Biochemist: The target is a NUDIX domain-containing protein from Paenactinomyces guangxiensis: MGYTQGIRNWLGHRPHLLVGAHVLVINEKDQLLLQQGAEGSWVLPGGLLIRGETLEDTARRQVYEQTGLVIGDLHLVRVFSGEKCRVTNEDQKYIVATVYVTRDILGNVQGYGTEFKKVHYFDFTKLPKNIDLRFQDFIEAYQQLMLQGSLSKLF

The starting minibinder, our initial lead, is: DEELLRWFRRFLRALLRDMDPPRAEEIGQPAADAFLEYGRRKGYDVTEDEIERARREVLEELR

Co-folded model of the target and the binder:
């Protein structure tokens, strides 16, 4: 068994602990950008860190790939780890997620380089009911910071 | 502005990774256009020639 095949076999039998970034992208009308996945659930744009990136680099790249938007300044909401970072229906995959928020946006939403069916801005008072549970936690964390006044100066 | 150009190069390397040259050309040009527009809107001192040079350098690195 070759070196590369041995690594792949080893990883297939153990939990994968990965790192990613997700972004609450908020426009000038205070609306939140969500993407609808193939199974119909709404999620935040974002994805996994690749070698050589900072998490901010990951966030900016993933948002561009998935939505066509260039985002600049990012503000930390929270890092999620532990059991809450387990990917639903994938018992061997855990993603530590760094969650950012930004209003520093250029461009219009489009599907450049993405397979998502819909990308849409929602009022926080009219969020879709079928937001994936993990992303509900991310959104709630942002809302708690806003209620506490921790981010109000930035927005 | 060297800060925006460094960011653009990192972004482009990651975006175009694992692409063959025709695909990398096709995807890289719109990304360069978007960064030039962003830089100008945010007041960065960046020119089309600088962005184009950075794009070509990244494409050469990835070959």
């Amino acid at each position: 068994m070759g070196y590369t095949q041995g690594i792949r076999n080893w990883l297939g039998h153990r939990p994968h602990l990965l790192v990613g970034a997700h972004v609450l992208v908020i426009n000038e009308k205070d609306q939140l950008l969500l993407q609808q996945g193939a199974e119909g659930s709404w999620v935040l744009p974002g994805g996994l860190l690749i070698r050589g990136e900072t998490l901010e680099d990951t966030a900016r790249r993933q948002v561009y790939e998935q939505t066509g938007l260039v985002i600049g300044d990012l503000h930390l909401v929270r890092v999620f780890s532990g059991e809450k970072c387990r990917v639903t229906n994938e018992d061997q995959k855990y993603i530590v997620a760094t969650v950012y928020v930004t209003r520093d946006i250029l461009g219009n939403v489009q599907g450049y380089g993405t397979e998502f069916k819909k990308v849409h801005y929602f009022d926080f008072t009219k969020l879709p009911k079928n937001i994936d549970l993990r992303f509900q936690d991310f959104i709630e964390a942002y809302q708690q910071l806003m209620l506490q006044g921790s981010l109000s100066k930035l927005f | 502005d060297e800060e925006l150009l460094r960011w653009f190069r990192r972004f482009l390397r990651a975006l175009l990774r694992d692409m063959d040259p025709p695909r990398a050309e096709e995807i890289g040009q719109p990304a360069a256009d978007a960064f030039l527009e962003y830089g100008r809107r945010k007041g960065y001192d960046v020119t089309e020639d600088e962005i184009e040079r950075a794009r070509r350098e990244v494409l050469e690195e990835l070959r």

Where do they meet?

Structural biologist: The target offers helical residues Asp57, Arg60, Arg61, Tyr64 and Glu65, alongside loop residues including Ile50, Glu53, Val70, Gly72, Asp104 and Leu106. The binder's first helix lies mainly against the helical part, while its second reaches from target Tyr64 to the loops. Every structure and binding effect here is computed, and none is measured.

Biochemist: Binder Arg17 rests against target Ile50, close to the like charge of target Arg61. Does predicted binding rise after Arg17 to Ser?

Structural biologist: No, it falls. Serine keeps no steady target contact. The long side chain's packing may be worth more than the repulsion costs.

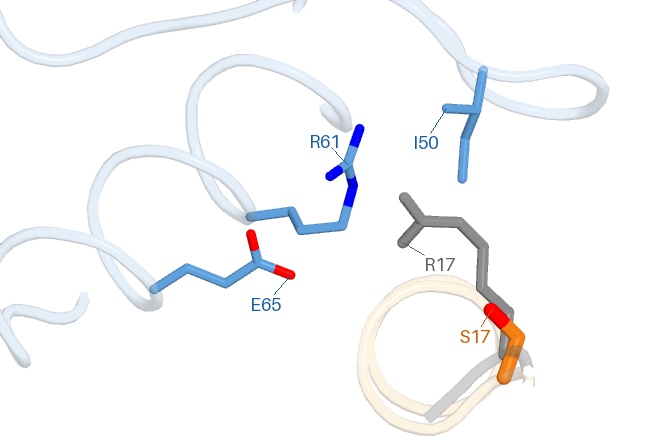
Arg17 to Ser near target Ile50, Arg61 and Glu65, with the old side chain gray, the new one orange and target residues blue. Throughout, dashed lines are the polar contacts of just the one model drawn; only those that persist from model to model count as bonds in the text.

Biochemist: Binder Leu15, in the first helix, packs against target Tyr64 and Glu65. Could Leu15 to Asp boost binding?

Structural biologist: No, predicted binding drops sharply, and the binder has no reliable placement. Aspartate probably removes hydrophobic cover from the tyrosine while bringing negative charge near the glutamate.

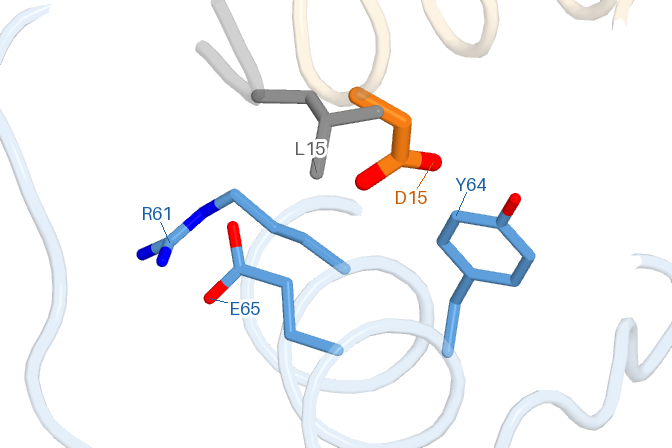
Leu15 to Asp beside target Arg61, Tyr64 and Glu65.

Biochemist: In the binder's second helix, Ala31 touches target Tyr64, while Tyr38 lies against target Val70, Gly72, Asp104 and Leu106 and hydrogen-bonds to Asp104. Suppose I claim that Ala31 to Tyr with Tyr38 to His beats the current lead.

Structural biologist: I disagree; it is predicted to bind far worse, with no dependable pose. Crowding at 31 or lost packing at 38 could be responsible.

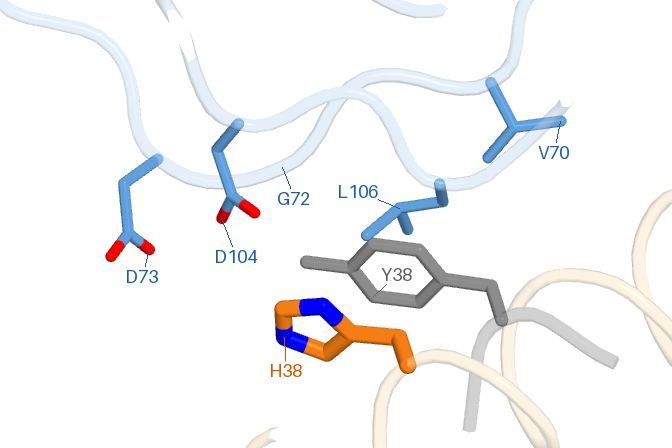
Tyr38 to His among target Val70, Gly72, Asp104 and Leu106.

Biochemist: Binder Ile27, also in the second helix, has no steady target contact. Would Ile27 to Pro tighten or loosen the grip?

Structural biologist: Loosen it, by the prediction, and the docking becomes uncertain. Contacts don't explain this, though proline lacks a backbone amide hydrogen and may distort the helix.

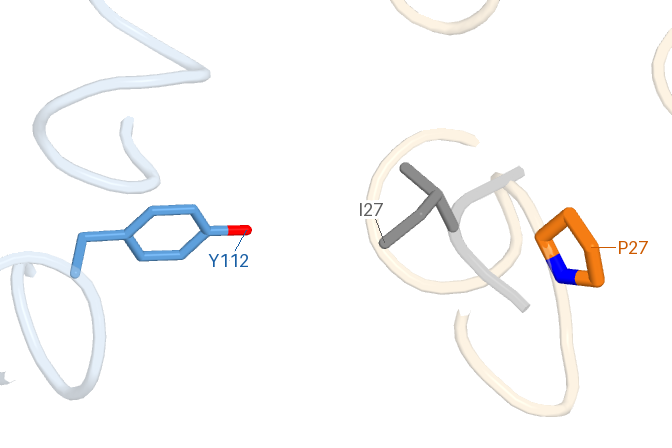
Ile27 to Pro, shown with target Tyr112.

Biochemist: What affinity change is expected for Leu15 to Gln, at the contact with target Tyr64 and Glu65, plus Ile27 to Val?

Structural biologist: A large decrease, without a trustworthy pose. Glutamine is neutral, so together with the aspartate result this suggests that position 15 needs hydrophobicity, although the valine may contribute.

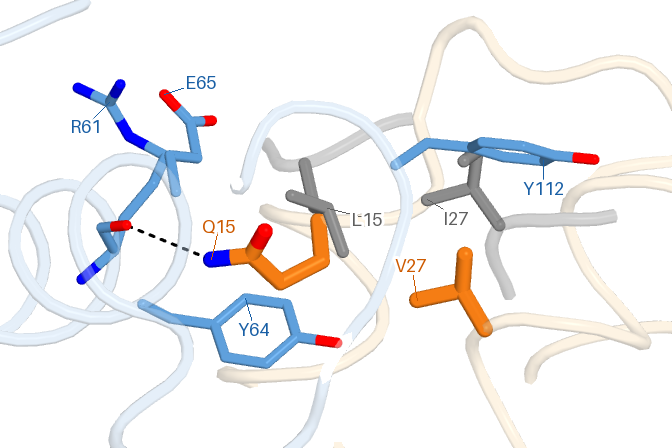
Leu15 to Gln and Ile27 to Val, with target Arg61, Tyr64, Glu65 and Tyr112.

Biochemist: Binder Ala14 sits against target Glu53, and binder Lys42 forms a salt bridge with target Asp104. How does Ala14 to Arg with Lys42 to Arg alter recognition?

Structural biologist: Predicted recognition worsens greatly, and no clear binding mode emerges. Position 42 keeps its charge, so I suspect bulk at 14, near target Arg61, but neither mutation is isolated.

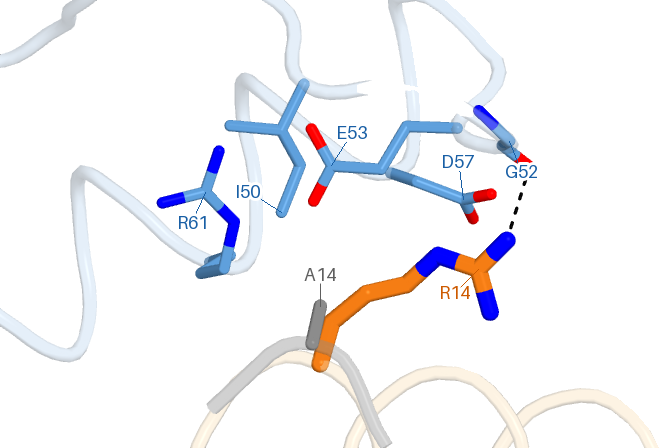
Ala14 to Arg near target Ile50, Glu53, Asp57 and Arg61.

Biochemist: Take Tyr38 to His alone, at the contact with target Val70, Gly72, Asp104 and Leu106. Does predicted binding rise?

Structural biologist: No, it falls steeply, and the pose is unresolved. This mutation could account for the earlier pair's loss by itself. The smaller, more polar histidine probably cannot both cover the loop patch and reach Asp104.

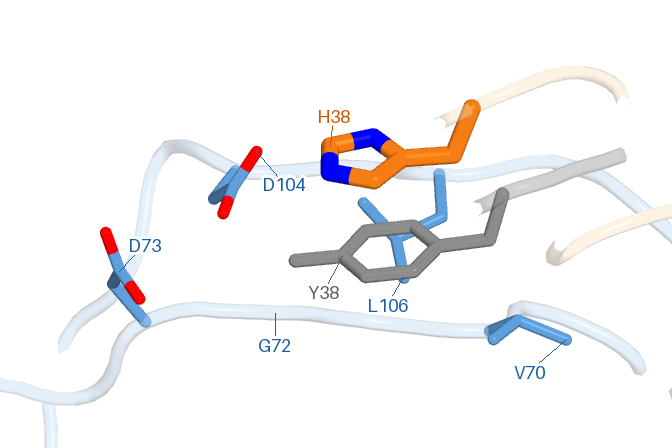
Tyr38 to His facing target Val70, Gly72, Asp104 and Leu106.

Biochemist: Binder Phe11 packs against target Arg61 and Tyr64. Could Phe11 to Thr, with Ala14 to Leu beside target Glu53, boost binding?

Structural biologist: No, it is predicted to weaken binding greatly, leaving the placement in doubt. Threonine gives up a broad aromatic surface and leucine may crowd its neighbours; either could be to blame.

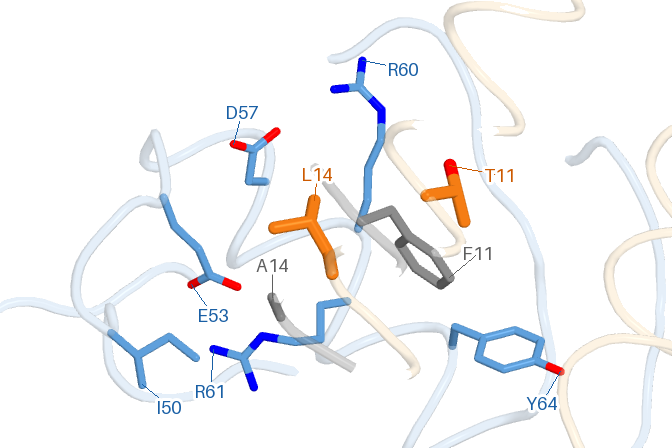
Phe11 to Thr and Ala14 to Leu, with target Glu53, Asp57, Arg61 and Tyr64.

Biochemist: Binder Pro30 grazes target Tyr64 and Tyr112, and binder Glu37 leans on target Leu106. Say I claim that Pro30 to Lys with Glu37 to Phe binds better.

Structural biologist: I disagree; the prediction is far worse, with no settled arrangement. Phenylalanine beside leucine sounds favorable, and the contacts don't reveal which mutation hurts.

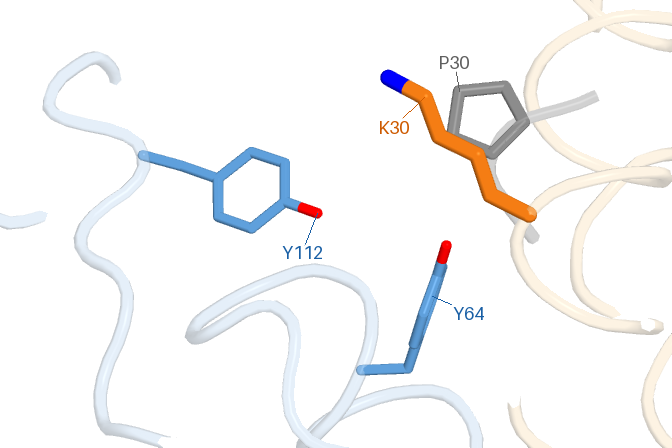
Pro30 to Lys near target Tyr64 and Tyr112.

Biochemist: Would Ala14 to Gly, removing the methyl group against target Glu53, tighten or loosen the grip?

Structural biologist: Tighten it, in the prediction, so this variant becomes the current lead. Glycine lightly brushes target Ile50, Glu53, Arg61 and Glu65. It usually destabilizes helices, but here may permit a closer fit, consistent with the losses in both variants carrying larger residues at 14.

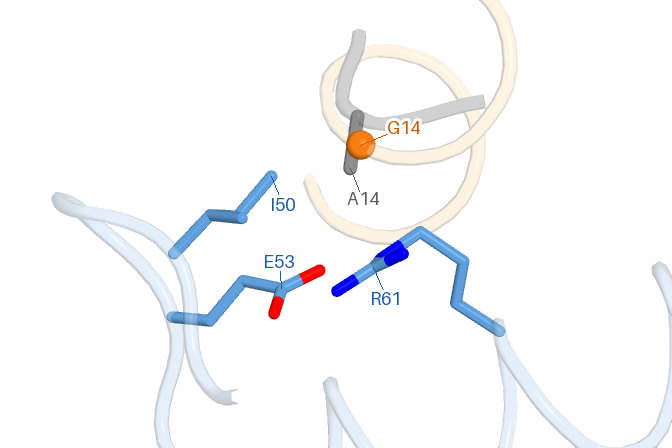
Ala14 to Gly near target Ile50, Glu53 and Arg61.

Biochemist: What affinity change is expected for Glu37 to Tyr, beside target Leu106, with Tyr38 to Leu, on the neighbouring loop patch?

Structural biologist: A large decrease, and no convincing pose. Leucine cannot supply tyrosine's hydrogen bond to target Asp104 or its flat ring, although added bulk at 37 may also matter.

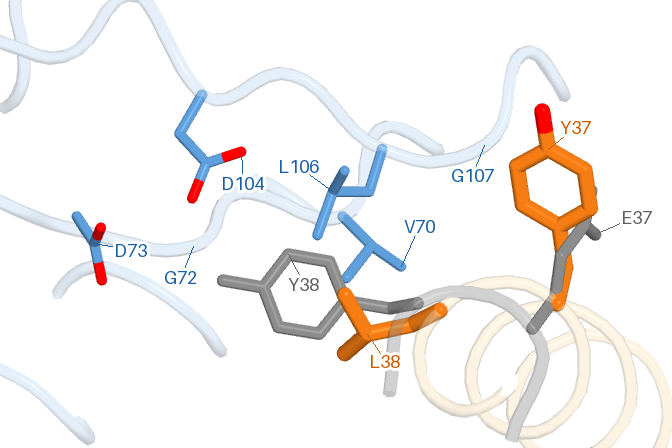
Glu37 to Tyr and Tyr38 to Leu, with target Val70, Gly72, Asp104 and Leu106.

Biochemist: Binder Leu15 contacts target Tyr64 and Glu65, and binder Arg41 contacts target Leu106. How does Leu15 to Ile with Arg41 to His alter recognition?

Structural biologist: Predicted recognition improves, and both mutations enter the current lead. Isoleucine keeps Tyr64 but no longer packs against Glu65, while histidine retains Leu106. Staying hydrophobic with different branching may suit position 15, though the credit belongs to the pair.

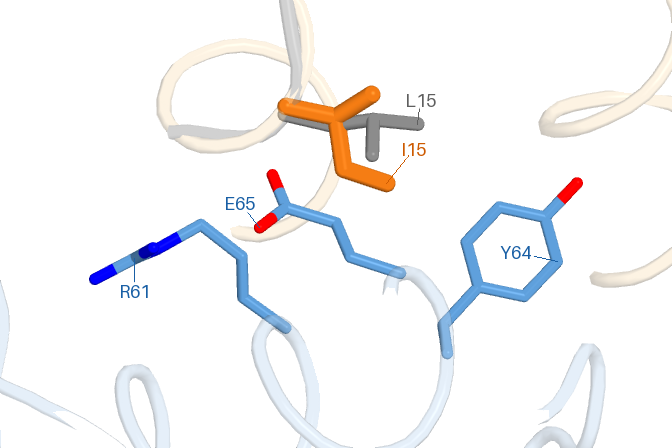
Leu15 to Ile beside target Arg61, Tyr64 and Glu65.

Biochemist: Binder Glu37 still touches target Leu106, while binder Asp49, in the third helix, has no steady target contact. Does predicted binding rise after Glu37 to Ala with Asp49 to Glu?

Structural biologist: Yes, it rises, and both are carried forward. Alanine only skims Leu106, and Glu49 stays off the interface. Removing charge beside a hydrophobic residue may help, and both new residues favor helices, but their effects are not separated.

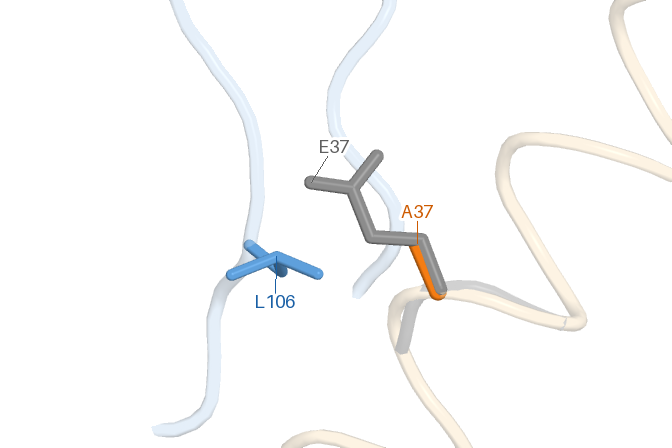
Glu37 to Ala beside target Leu106.

Biochemist: Could reverting Ile15 to Leu, against target Tyr64, boost binding when combined with Ile27 to Val, off the interface?

Structural biologist: No, it is predicted to reduce binding. Leucine regains target Glu65 and binder Phe11 picks up target Arg61, but binder Arg17 loses a salt bridge that the current lead makes with Glu65. Leucine may obstruct that pairing, though Val27, still without steady contact, could contribute.

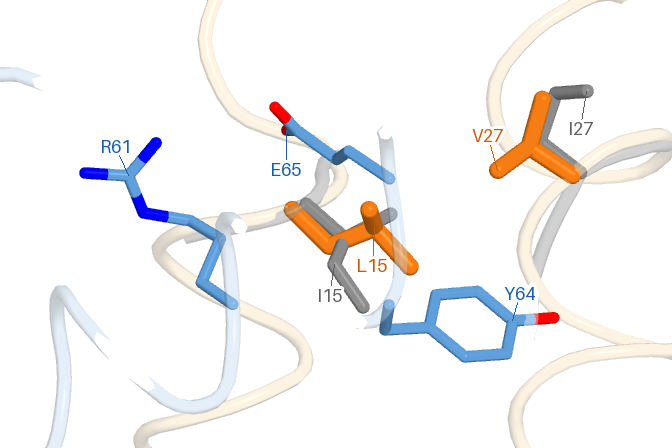
Ile15 to Leu and Ile27 to Val, with target Arg61, Tyr64 and Glu65.

Biochemist: Binder Ala34, in the second helix, lightly touches target Tyr64 and Val70. What if I claim that Ala34 to Asp binds better?

Structural biologist: I disagree; it is predicted to be about equal, so the current lead stands. Aspartate packs against Tyr64 and hydrogen-bonds to it, but binder Ala31 loses its backbone hydrogen bond to that tyrosine. One bond apparently replaces another.

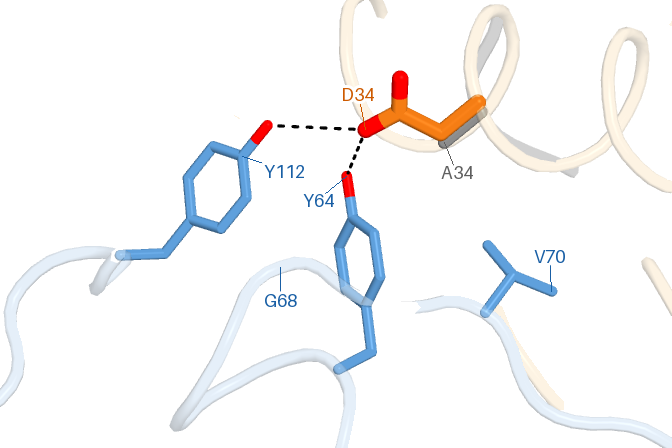
Ala34 to Asp near target Tyr64, Gly68, Val70 and Tyr112.

Biochemist: Binder Leu4, in the first helix, makes no steady target contact. Would Leu4 to Phe, together with Ala34 to Asp beside target Tyr64, tighten or loosen the grip?

Structural biologist: Neither, by the prediction, and neither mutation is kept. The same hydrogen-bond exchange occurs, and phenylalanine finds no lasting partner on the target.

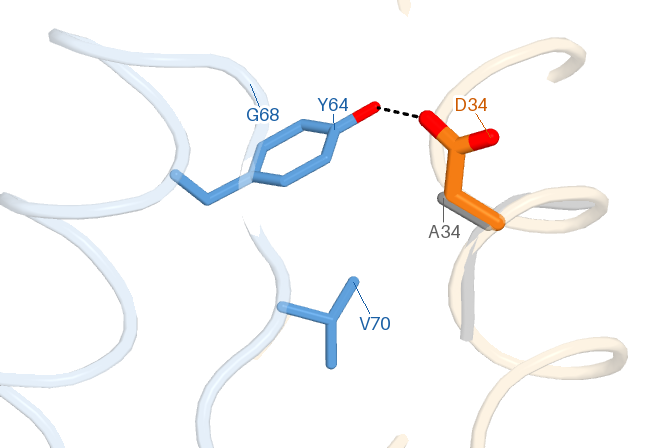
Ala34 to Asp with target Tyr64, Gly68 and Val70.

Biochemist: Which design comes out best overall?

Structural biologist: The one combining Ala14 to Gly, Leu15 to Ile, Glu37 to Ala, Arg41 to His and Asp49 to Glu. It has a confidently modelled interface and is predicted to bind far better than the start: DEELLRWFRRFLRGILRDMDPPRAEEIGQPAADAFLAYGRHKGYDVTEEEIERARREVLEELR

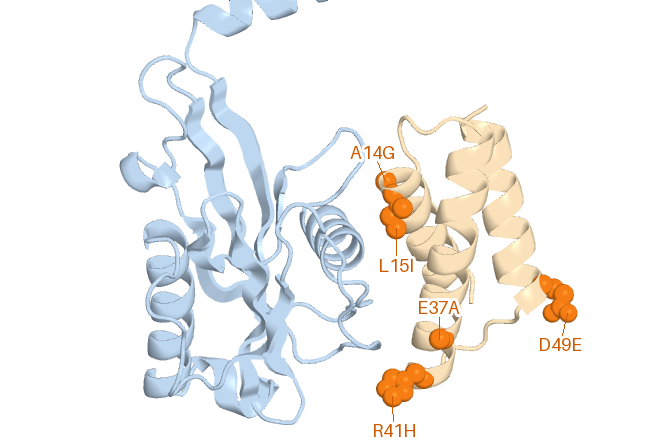
The final complex, with the target pale blue, the binder pale orange and side chains that differ from the start as orange spheres.

Biochemist: So what does this target want from a binder?

Structural biologist: The predictions favor surrounding target Tyr64 with binder Phe11, a hydrophobic residue at 15, probably isoleucine, and Ala31 with its backbone hydrogen bond. They favor tyrosine at binder position 38, covering target Val70, Gly72 and Leu106 while hydrogen-bonding to Asp104. Binder Lys42 forms a salt bridge with that aspartate, and His41 adds packing against Leu106.

Binder Arg17 supplies reach and positive charge, touching target Ile50 and pairing with Glu65. Binder Trp7 lies against target Arg60 and Gly72, and binder Arg10 pairs with target Asp57, though no variant probes those two.

The predictions also favor glycine at binder position 14 and, less certainly, a small residue at 37. They argue against polar residues at 15, serine at 17, proline at 27 and replacing Tyr38, and, from paired mutations only, against bulk at 14 or 37 and shrinking Phe11.